Antibody variants against a MazG catalytic core protein

The target is the NTP pyrophosphohydrolase MazG putative catalytic core domain-containing protein from Bacillales.

Target sequence: MQRKEIRMKDTQEHYQRFQEEMGFDQFDRTSYKEHKMFLLYIHMLLTTEVAEIAEEFRHLFKQTETSIREGKDELEAFEESKKIINESLGKELADCLAYLCKLSNYFDYNLEDELYKKLNEIKEERRQT

Starting antibody Fv, with the heavy chain (HC) and light chain (LC) each numbered sequentially: VH: QVQLQESGPGLVKPSETLSLTCTVSGFSVRDKMLHWVRQAPGKGLEWLGVIFGKDQTYYNTPFTSRLTISVDTSKNQFSLKLSSVTAADTAVYYCARSRGTRIAHWGQGTLVTVSS VL: EIVLTQSPDFQSVTPKEKVTITCRASQSVGNALHWYQQKPDQSPKLLIKHASTLESGIPSRFSGSGSGTDFTLTINSLEAEDAATYYCQQHLQMPLTFGQGTKLEIK

Backbone model:
Amino acid sequence: MQRKEIRMKDTQEHYQRFQEEMGFDQFDRTSYKEHKMFLLYIHMLLTTEVAEIAEEFRHLFKQTETSIREGKDELEAFEESKKIINESLGKELADCLAYLCKLSNYFDYNLEDELYKKLNEIKEERRQT
Amino acid sequence: QVQLQESGPGLVKPSETLSLTCTVSGFSVRDKMLHWVRQAPGKGLEWLGVIFGKDQTYYNTPFTSRLTISVDTSKNQFSLKLSSVTAADTAVYYCARSRGTRIAHWGQGTLVTVSS
Amino acid sequence: EIVLTQSPDFQSVTPKEKVTITCRASQSVGNALHWYQQKPDQSPKLLIKHASTLESGIPSRFSGSGSGTDFTLTINSLEAEDAATYYCQQHLQMPLTFGQGTKLEIK
């Protein structure tokens, strides 16, 4: 009996179906200007989601340091603060993945294949040193 | 606590440049989607444009030739300049920040009157 | 650009009544639509995100429905403090656009 594994391609295909169902990929495909605006908007959304991760870390560290000043053990304070931001950080990471999928689907990339190609390039460069 | 506050002259002469600054606290302006929205007296909301990063902007079509939005990360501020103003530019101006697609944090707004 | 048309422009309402406001998009926006409330002399406040999801801290008497081109904001038992102007806003693509607004007044 074979256990099914979830592959990056399956995730990309699921997101593409979601986009189509929601109409998120509808624009005039014959217009260069509309292609440009579609890509720039995705880039803007992805970039700002990455910046939101930094805001989650700022919250994490501020909360941890407040707890330490109130007398809590350093590692205990940190673990508790991580739990507090856990849900929101997970949502920010999922949004980043969604925008990466949207770009990859637009350009017809297989993200898993591109990742393994890059990892192999890194291994080959290290052999030459 | 996230806060945004508009500042600038409340009165601007026709043909001159309207200039506003948004000072923020509780977040860094770096790589955020930062908006300007205005509302003429008794009228609805009009989206003017957005900036993210150092200088990546998108301006609403009627304003593409007159509007400049910029960010100053060292002061944690972003700003609006609207050139060649007329009475039609009289409005309350809001600065705002998105979280994702949601324009969730708004300044209190500042009235700018264009009059001789 | 995507034009959003709200209906009605104005409505005079009685407390405890159910109020329905509509927003129609000139093309499909999926669920990429937000609702804002603006009370007199205040900045806009996000009520409903992604057509139907209530923003944190918003009373459960508010709800949103619809997808594609037709959207509805519902207030199930109107309170006096709900007197405000309501705006829909699409976030599918730039330029971002708002509906013209629906003003609710208390009778």
């Amino acid at each position: 009996m074979q256990r099914k594994e979830i592959r990056m391609k399956d995730t990309q295909e699921h997101y593409q179906r979601f986009q189509e169902e929601m109409g998120f990929d509808q624009f005039d495909r014959t217009s260069y200007k509309e292609h440009k605006m579609f890509l720039l908007y995705i880039h803007m959304l992805l970039t700002t989601e990455v910046a939101e991760i930094a805001e989650e870390f700022r919250h994490l560290f501020k909360q941890t340091e407040t707890s330490i000043r109130e007398g809590k053990d350093e590692l205990e304070a940190f673990e508790e603060s991580k739990k507090i931001i856990n849900e929101s950080l997970g949502k920010e990471l999922a949004d980043c993945l969604a925008y990466l999928c949207k770009l990859s689907n637009y350009f017809d990339y297989n993200l898993e294949d591109e990742l393994y190609k890059k990892l192999n390039e890194i291994k080959e460069e290290r052999r030459q040193t | 606590q996230v806060q945004l506050q508009e500042s600038g002259p409340g009165l601007v002469k026709p043909s001159e440049t309207l200039s506003l600054t948004c000072t923020v606290s509780g977040f860094s302006v770096r790589d955020k989607m930062l908006h300007w929205v205005r509302q003429a007296p008794g009228k609805g909301l009009e989206w003017l444009g957005v900036i993210f990063g150092k200088d990546q902007t998108y301006y609403n079509t009627p304003f593409t030739s007159r509007l400049t939005i910029s960010v100053d990360t060292s002061k944690n501020q972003f700003s609006l300049k609207l050139s060649s103003v007329t009475a039609a530019d009289t409005a309350v101006y809001y600065c705002a920040r998105s979280r994702g697609t949601r324009i969730a944090h708004w300044g209190q707004g500042t009235l700018v009157t264009v009059s001789s | 650009e995507i034009v959003l048309t709200q209906s009605p422009d104005f409505q005079s309402v009685t407390p405890k009544e159910k109020v329905t406001i509509t927003c129609r998009a000139s093309q499909s926006v999926g669920n990429a639509l937000h609702w804002y409330q603006q009370k007199p002399d205040q900045s806009p406040k996000l009520l409903i995100k992604h057509a139907s999801t209530l923003e944190s801290g918003i009373p459960s008497r508010f709800s949103g429905s619809g997808s594609g081109t037709d959207f509805t904001l519902t207030i199930n038992s109107l309170e006096a403090e709900d007197a405000a102007t309501y705006y829909c806003q699409q976030h599918l693509q730039m330029p971002l656009t708002f509906g013209q607004g629906t003003k609710l007044e208390i009778k």

Every structure and binding outcome here is a computed prediction, and none has been measured.

Does HC R97→N + LC G30→V hurt the starting antibody's binding?

Yes, it hurts predicted binding. In the starting design, HC R97 forms a salt bridge with target E52, and LC G30 makes a backbone hydrogen bond with target M22. The variant cannot be placed reliably on the target. Asparagine lacks the charge and valine restricts the backbone more than glycine, so either could be responsible. The starting design remains the template for further mutations.

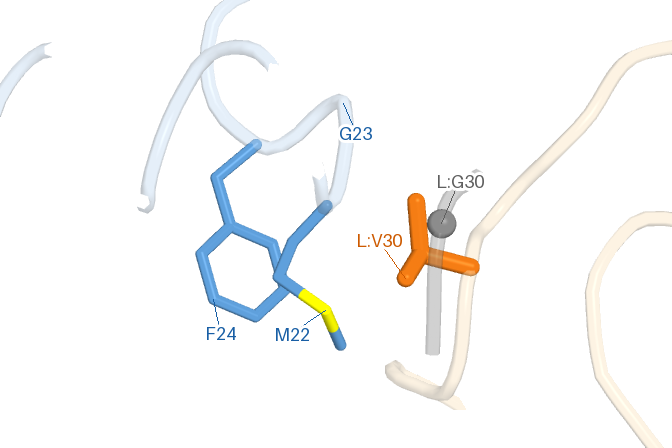
LC G30→V beside target M22, G23 and F24, with old side chains gray, new ones orange and target residues blue in all close-ups. Throughout, dashed lines are the polar contacts of just the one model drawn; the discussion ignores those that don't recur across predictions.

Does LC M94→L + LC L96→Y favour binding or disfavour it?

The prediction favours it, and both mutations enter the template. LC L94 rests against target Y41 and M44, as the methionine does. LC L96 only grazes target Y41, whereas tyrosine lies against it and adds a hydrogen bond. That longer reach and hydroxyl group plausibly explain the gain, although neither mutation is tested alone.

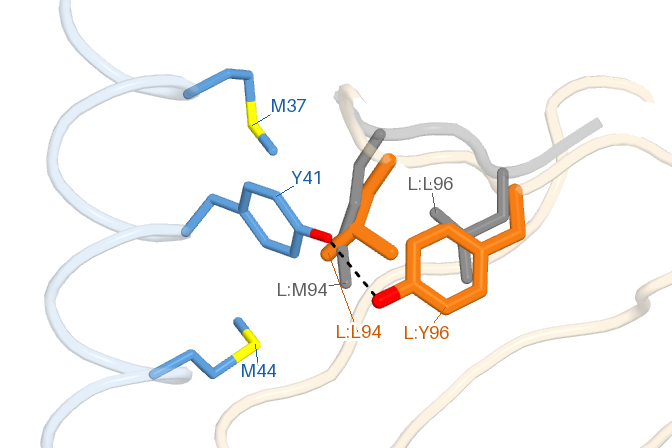
LC M94→L + LC L96→Y with target M37, Y41 and M44.

Does HC S28→T + LC L94→D qualify as an improvement?

It doesn't; predicted binding falls sharply, and the template stands. There, HC S28 makes a backbone hydrogen bond to target E55, and LC L94 covers target Y41 and M44. No dependable complex emerges for the variant. Burying a charged aspartate against those largely nonpolar side chains is probably costly, though the threonine may contribute.

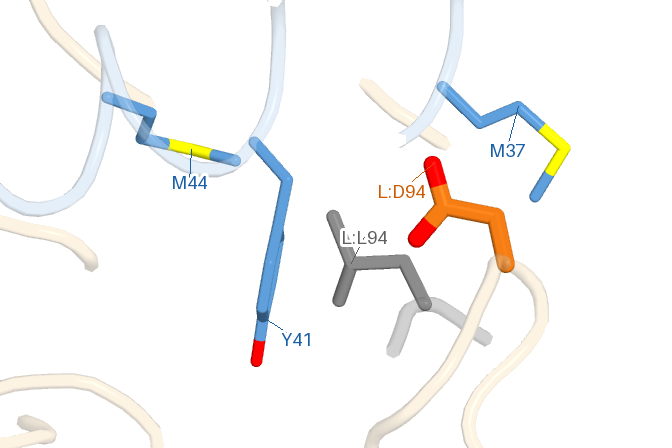
LC L94→D near target M37, Y41 and M44.

What would you expect HC M33→Y to do to binding strength?

Probably weaken it greatly, according to the model, so methionine stays. HC M33, in the first heavy-chain binding loop, nestles against the helical target residues M44 and T48. With tyrosine, the antibody finds no convincing placement. A flexible chain seems to fit where a broad, rigid ring cannot.

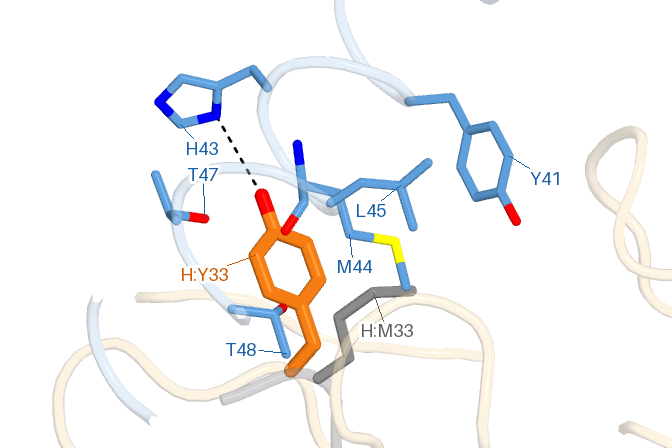
HC M33→Y among target Y41, H43, M44, L45, T47 and T48.

How does LC S28→I + LC L92→N affect the bound state?

Its predicted stability is about the same, and the template is kept. LC position 28 trades a hydrogen bond to target Q26 for packing against it. LC position 92 does the reverse, giving up packing on target F24 for a hydrogen bond to the backbone of target Q26. HC M33 also reaches target L45. The gains and losses may simply cancel.

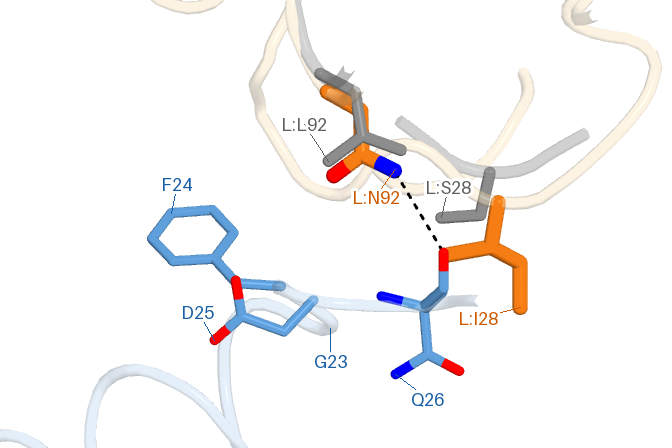
LC S28→I + LC L92→N beside target G23, F24, D25 and Q26.

What happens to binding in the HC F52→V variant?

It is predicted to go up, and valine joins the template. Phenylalanine, in the second heavy-chain loop, touches target H43, M44, T47 and T48. Valine keeps all but H43, which now hydrogen-bonds with HC Q56. HC K32 also gains contact with target E52, and HC M33 with target L45. The smaller side chain may let its neighbours settle closer to the helix.

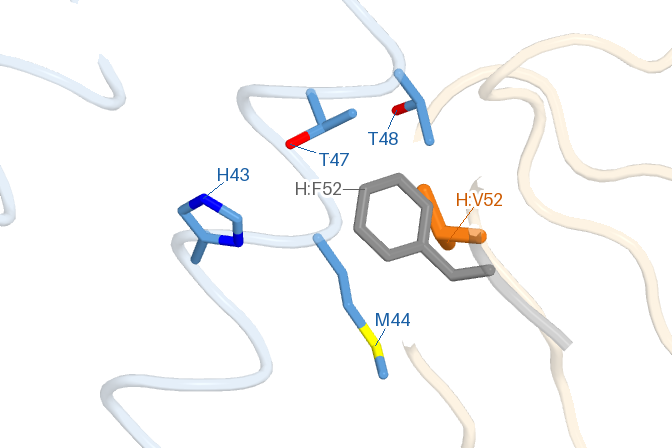
HC F52→V against target H43, M44, T47 and T48.

Does LC A32→I hurt binding?

No, predicted binding is essentially unchanged, and alanine stays. Both side chains touch F24 in a target loop. LC H91 gains a hydrogen bond to target Y41, but HC M33 leaves target L45 and LC N31 loses its backbone bond with target M22. The added bulk appears to rearrange contacts without net benefit.

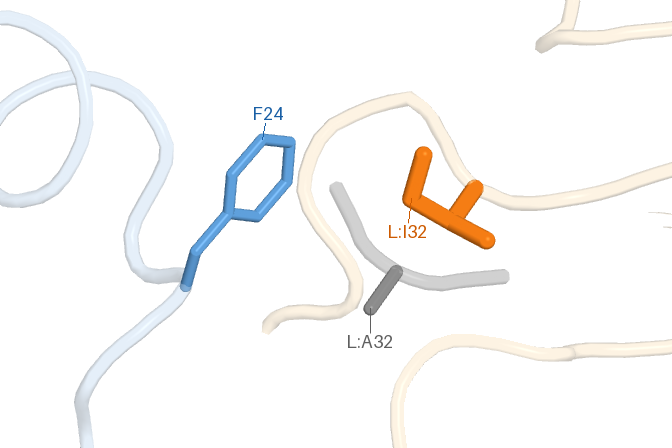
LC A32→I next to target F24.

Does HC G100→K favour binding or disfavour it?

Neither, the prediction suggests, so the template keeps glycine. HC G100, in the third heavy-chain loop, only brushes target L45 and E49, while lysine forms salt bridges with target E49, E92 and D95. However, the backbone bonds from HC S28 to target E55 and from LC N31 to target M22 disappear, as does HC K32's packing on target E52. These losses, and the cost of stripping water from charges, may offset the bridges.

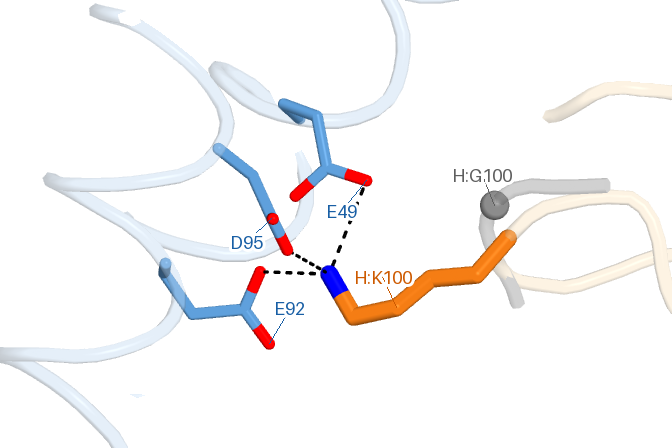
HC G100→K with target E49, E92 and D95.

If only improvements are worth keeping, does HC K54→D + LC N31→S qualify?

It qualifies; predicted binding goes up, and both mutations are carried forward. HC position 54 has no lasting target contact with either side chain. LC S31 keeps asparagine's packing and backbone hydrogen bond with target M22, while HC K32 stops touching target E52. These contacts do not explain the gain.

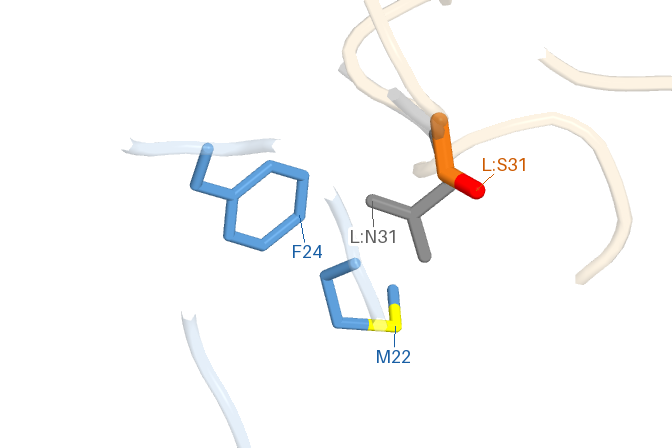
LC N31→S beside target M22 and F24.

What would you expect HC R99→K + LC H91→K to do to binding?

Weaken it severely, the model predicts, leaving the template as it is. HC R99 forms salt bridges with target E52 and E92, while LC H91 leans on target F24 and makes a backbone hydrogen bond to target Y41. The variant has no trustworthy bound arrangement. Lysine offers neither arginine's broad, forked tip nor histidine's ring, and either loss could matter.

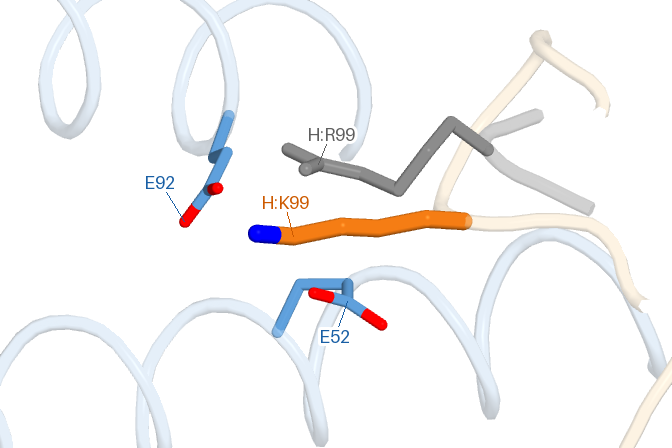
HC R99→K with target E52 and E92.

How would you characterise the impact of HC S28→G + HC K32→H on the bound state?

The modelled bound state is destabilised, and neither mutation is kept. HC position 28 loses its backbone bond to target E55. HC H32 still touches target A51, but replaces lysine's salt bridge to target E55 with a hydrogen bond. Elsewhere, HC D31 moves from target T47 to A51, HC V50 meets target M44, and HC R97 bridges to target E55. These additions apparently cannot replace the first heavy-chain loop's hold on that glutamate.

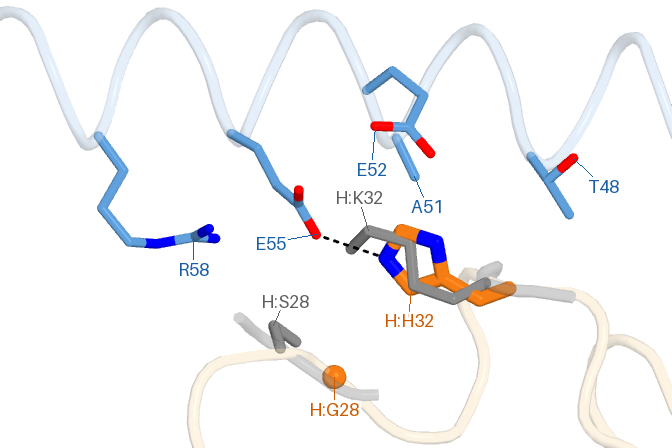
HC S28→G + HC K32→H along target T48, A51, E52, E55 and R58.

What happens to binding when LC A32→I is made on the current template?

It is predicted to drop steeply, so alanine stays against target F24. The isoleucine variant cannot be positioned with any certainty. The same mutation is neutral without HC K54→D + LC N31→S, so tolerance for bulk seems to depend on context, perhaps on the adjacent LC residue 31.

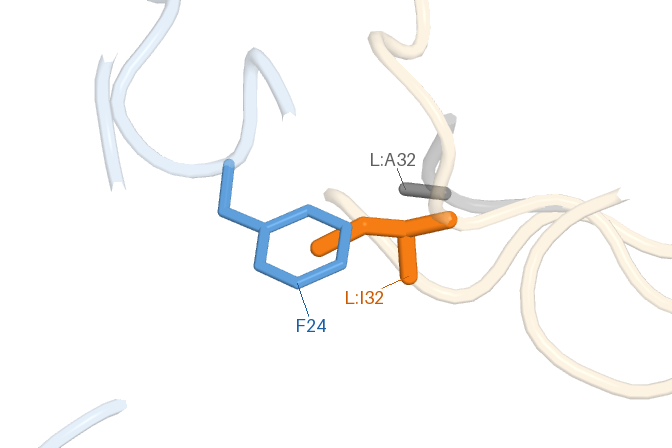
LC A32→I near target F24, with the variant laid onto the template's pose.

Does LC S31→N hurt binding?

Yes, it hurts binding in the model, and serine is retained. Asparagine touches target M22 and F24 but lacks serine's backbone bond with M22. Also lost are the hydrogen bonds from LC S28 to target Q26 and HC S28 to target E55, and HC T101's contact with target L45. This lone reversal suggests that serine contributes to the earlier paired gain, perhaps by seating its loop more comfortably.

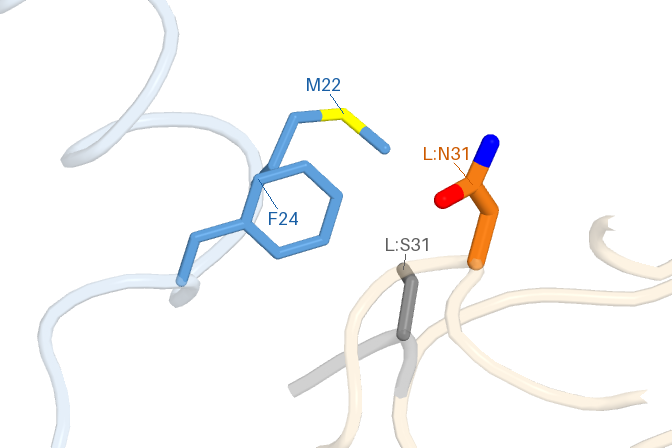
LC S31→N beside target M22 and F24.

Does HC V52→L + LC S31→N favour binding or disfavour it?

It strongly disfavours predicted binding, and the template is unchanged. The antibody shifts: HC position 52 moves from target M44, T47 and T48 to M37, L40 and M44, and LC position 31 lets go of the target. HC M33 swaps target L45 for Y41, HC S28 loses its bond to target E55, and HC D31 leaves target T47. Since LC S31→N alone costs less, leucine probably adds harm, perhaps by overfilling a space suited to valine.

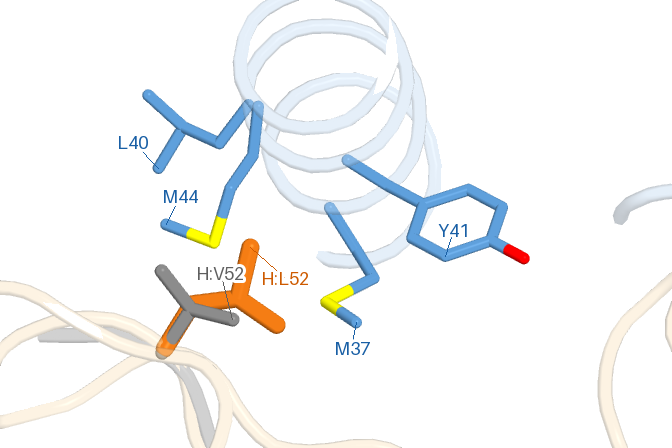
HC V52→L with target M37, L40, Y41 and M44, the old binder laid onto the new pose.

Does HC Y58→R + HC T101→I qualify as an improvement?

It doesn't; computed binding is far poorer, and both mutations are dropped. In the template, HC Y58 lies against target M37 and HC T101 against target L45. The variant yields no credible complex. Arginine may suit the methionine surface less than a ring does, or isoleucine may crowd its site, but their effects cannot be separated.

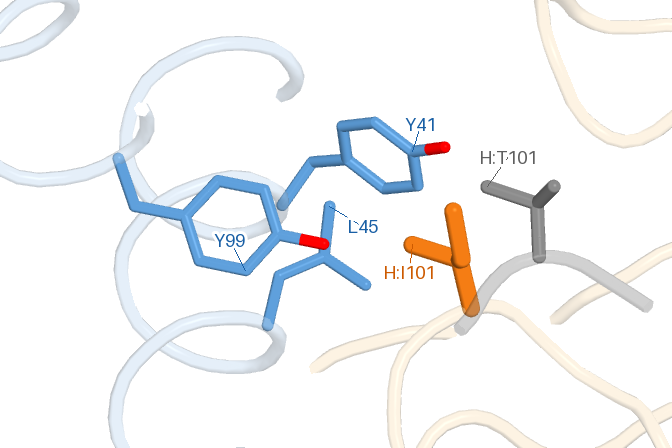
HC T101→I near target Y41, L45 and Y99.

Which design comes out best?

The template carrying HC F52→V + HC K54→D + LC N31→S + LC M94→L + LC L96→Y does. It is predicted to bind far better than the start, with moderate confidence in its modelled interface.

Its sequence: VH: QVQLQESGPGLVKPSETLSLTCTVSGFSVRDKMLHWVRQAPGKGLEWLGVIVGDDQTYYNTPFTSRLTISVDTSKNQFSLKLSSVTAADTAVYYCARSRGTRIAHWGQGTLVTVSS VL: EIVLTQSPDFQSVTPKEKVTITCRASQSVGSALHWYQQKPDQSPKLLIKHASTLESGIPSRFSGSGSGTDFTLTINSLEAEDAATYYCQQHLQLPYTFGQGTKLEIK

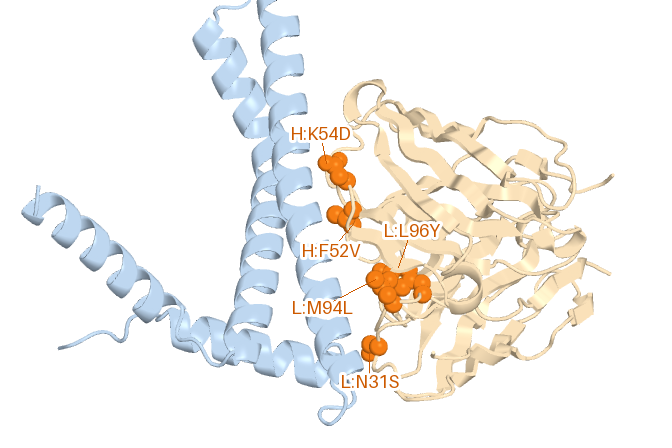
The whole final complex, with the target pale blue, the binder pale orange and side chains that differ from the start as orange spheres.

What does this target want from a binder?

On the helical surface from target M37 to T48, the predictions favour nonpolar side chains of fitting size: flexible HC M33, compact HC V52 and LC L94, with LC Y96 both packing against and hydrogen-bonding to target Y41. HC Y58 and HC T101 cover target M37 and L45. At the acidic patch they favour positive partners, with HC K32 at target E55, HC R97 at target E52, and HC R99 at target E52 and E92. Around target M22 and F24 they favour small residues, LC S31 and LC A32, supported by LC H91 and LC L92.

The predictions argue against bulky replacements at HC 33, HC 52 and LC 32. Less directly, because the evidence comes from paired mutations, they also argue against a negative charge at LC 94 and against replacing the existing salt-bridge partners. Extra salt bridges, like those of HC K100, need not improve predicted binding when contacts elsewhere are lost.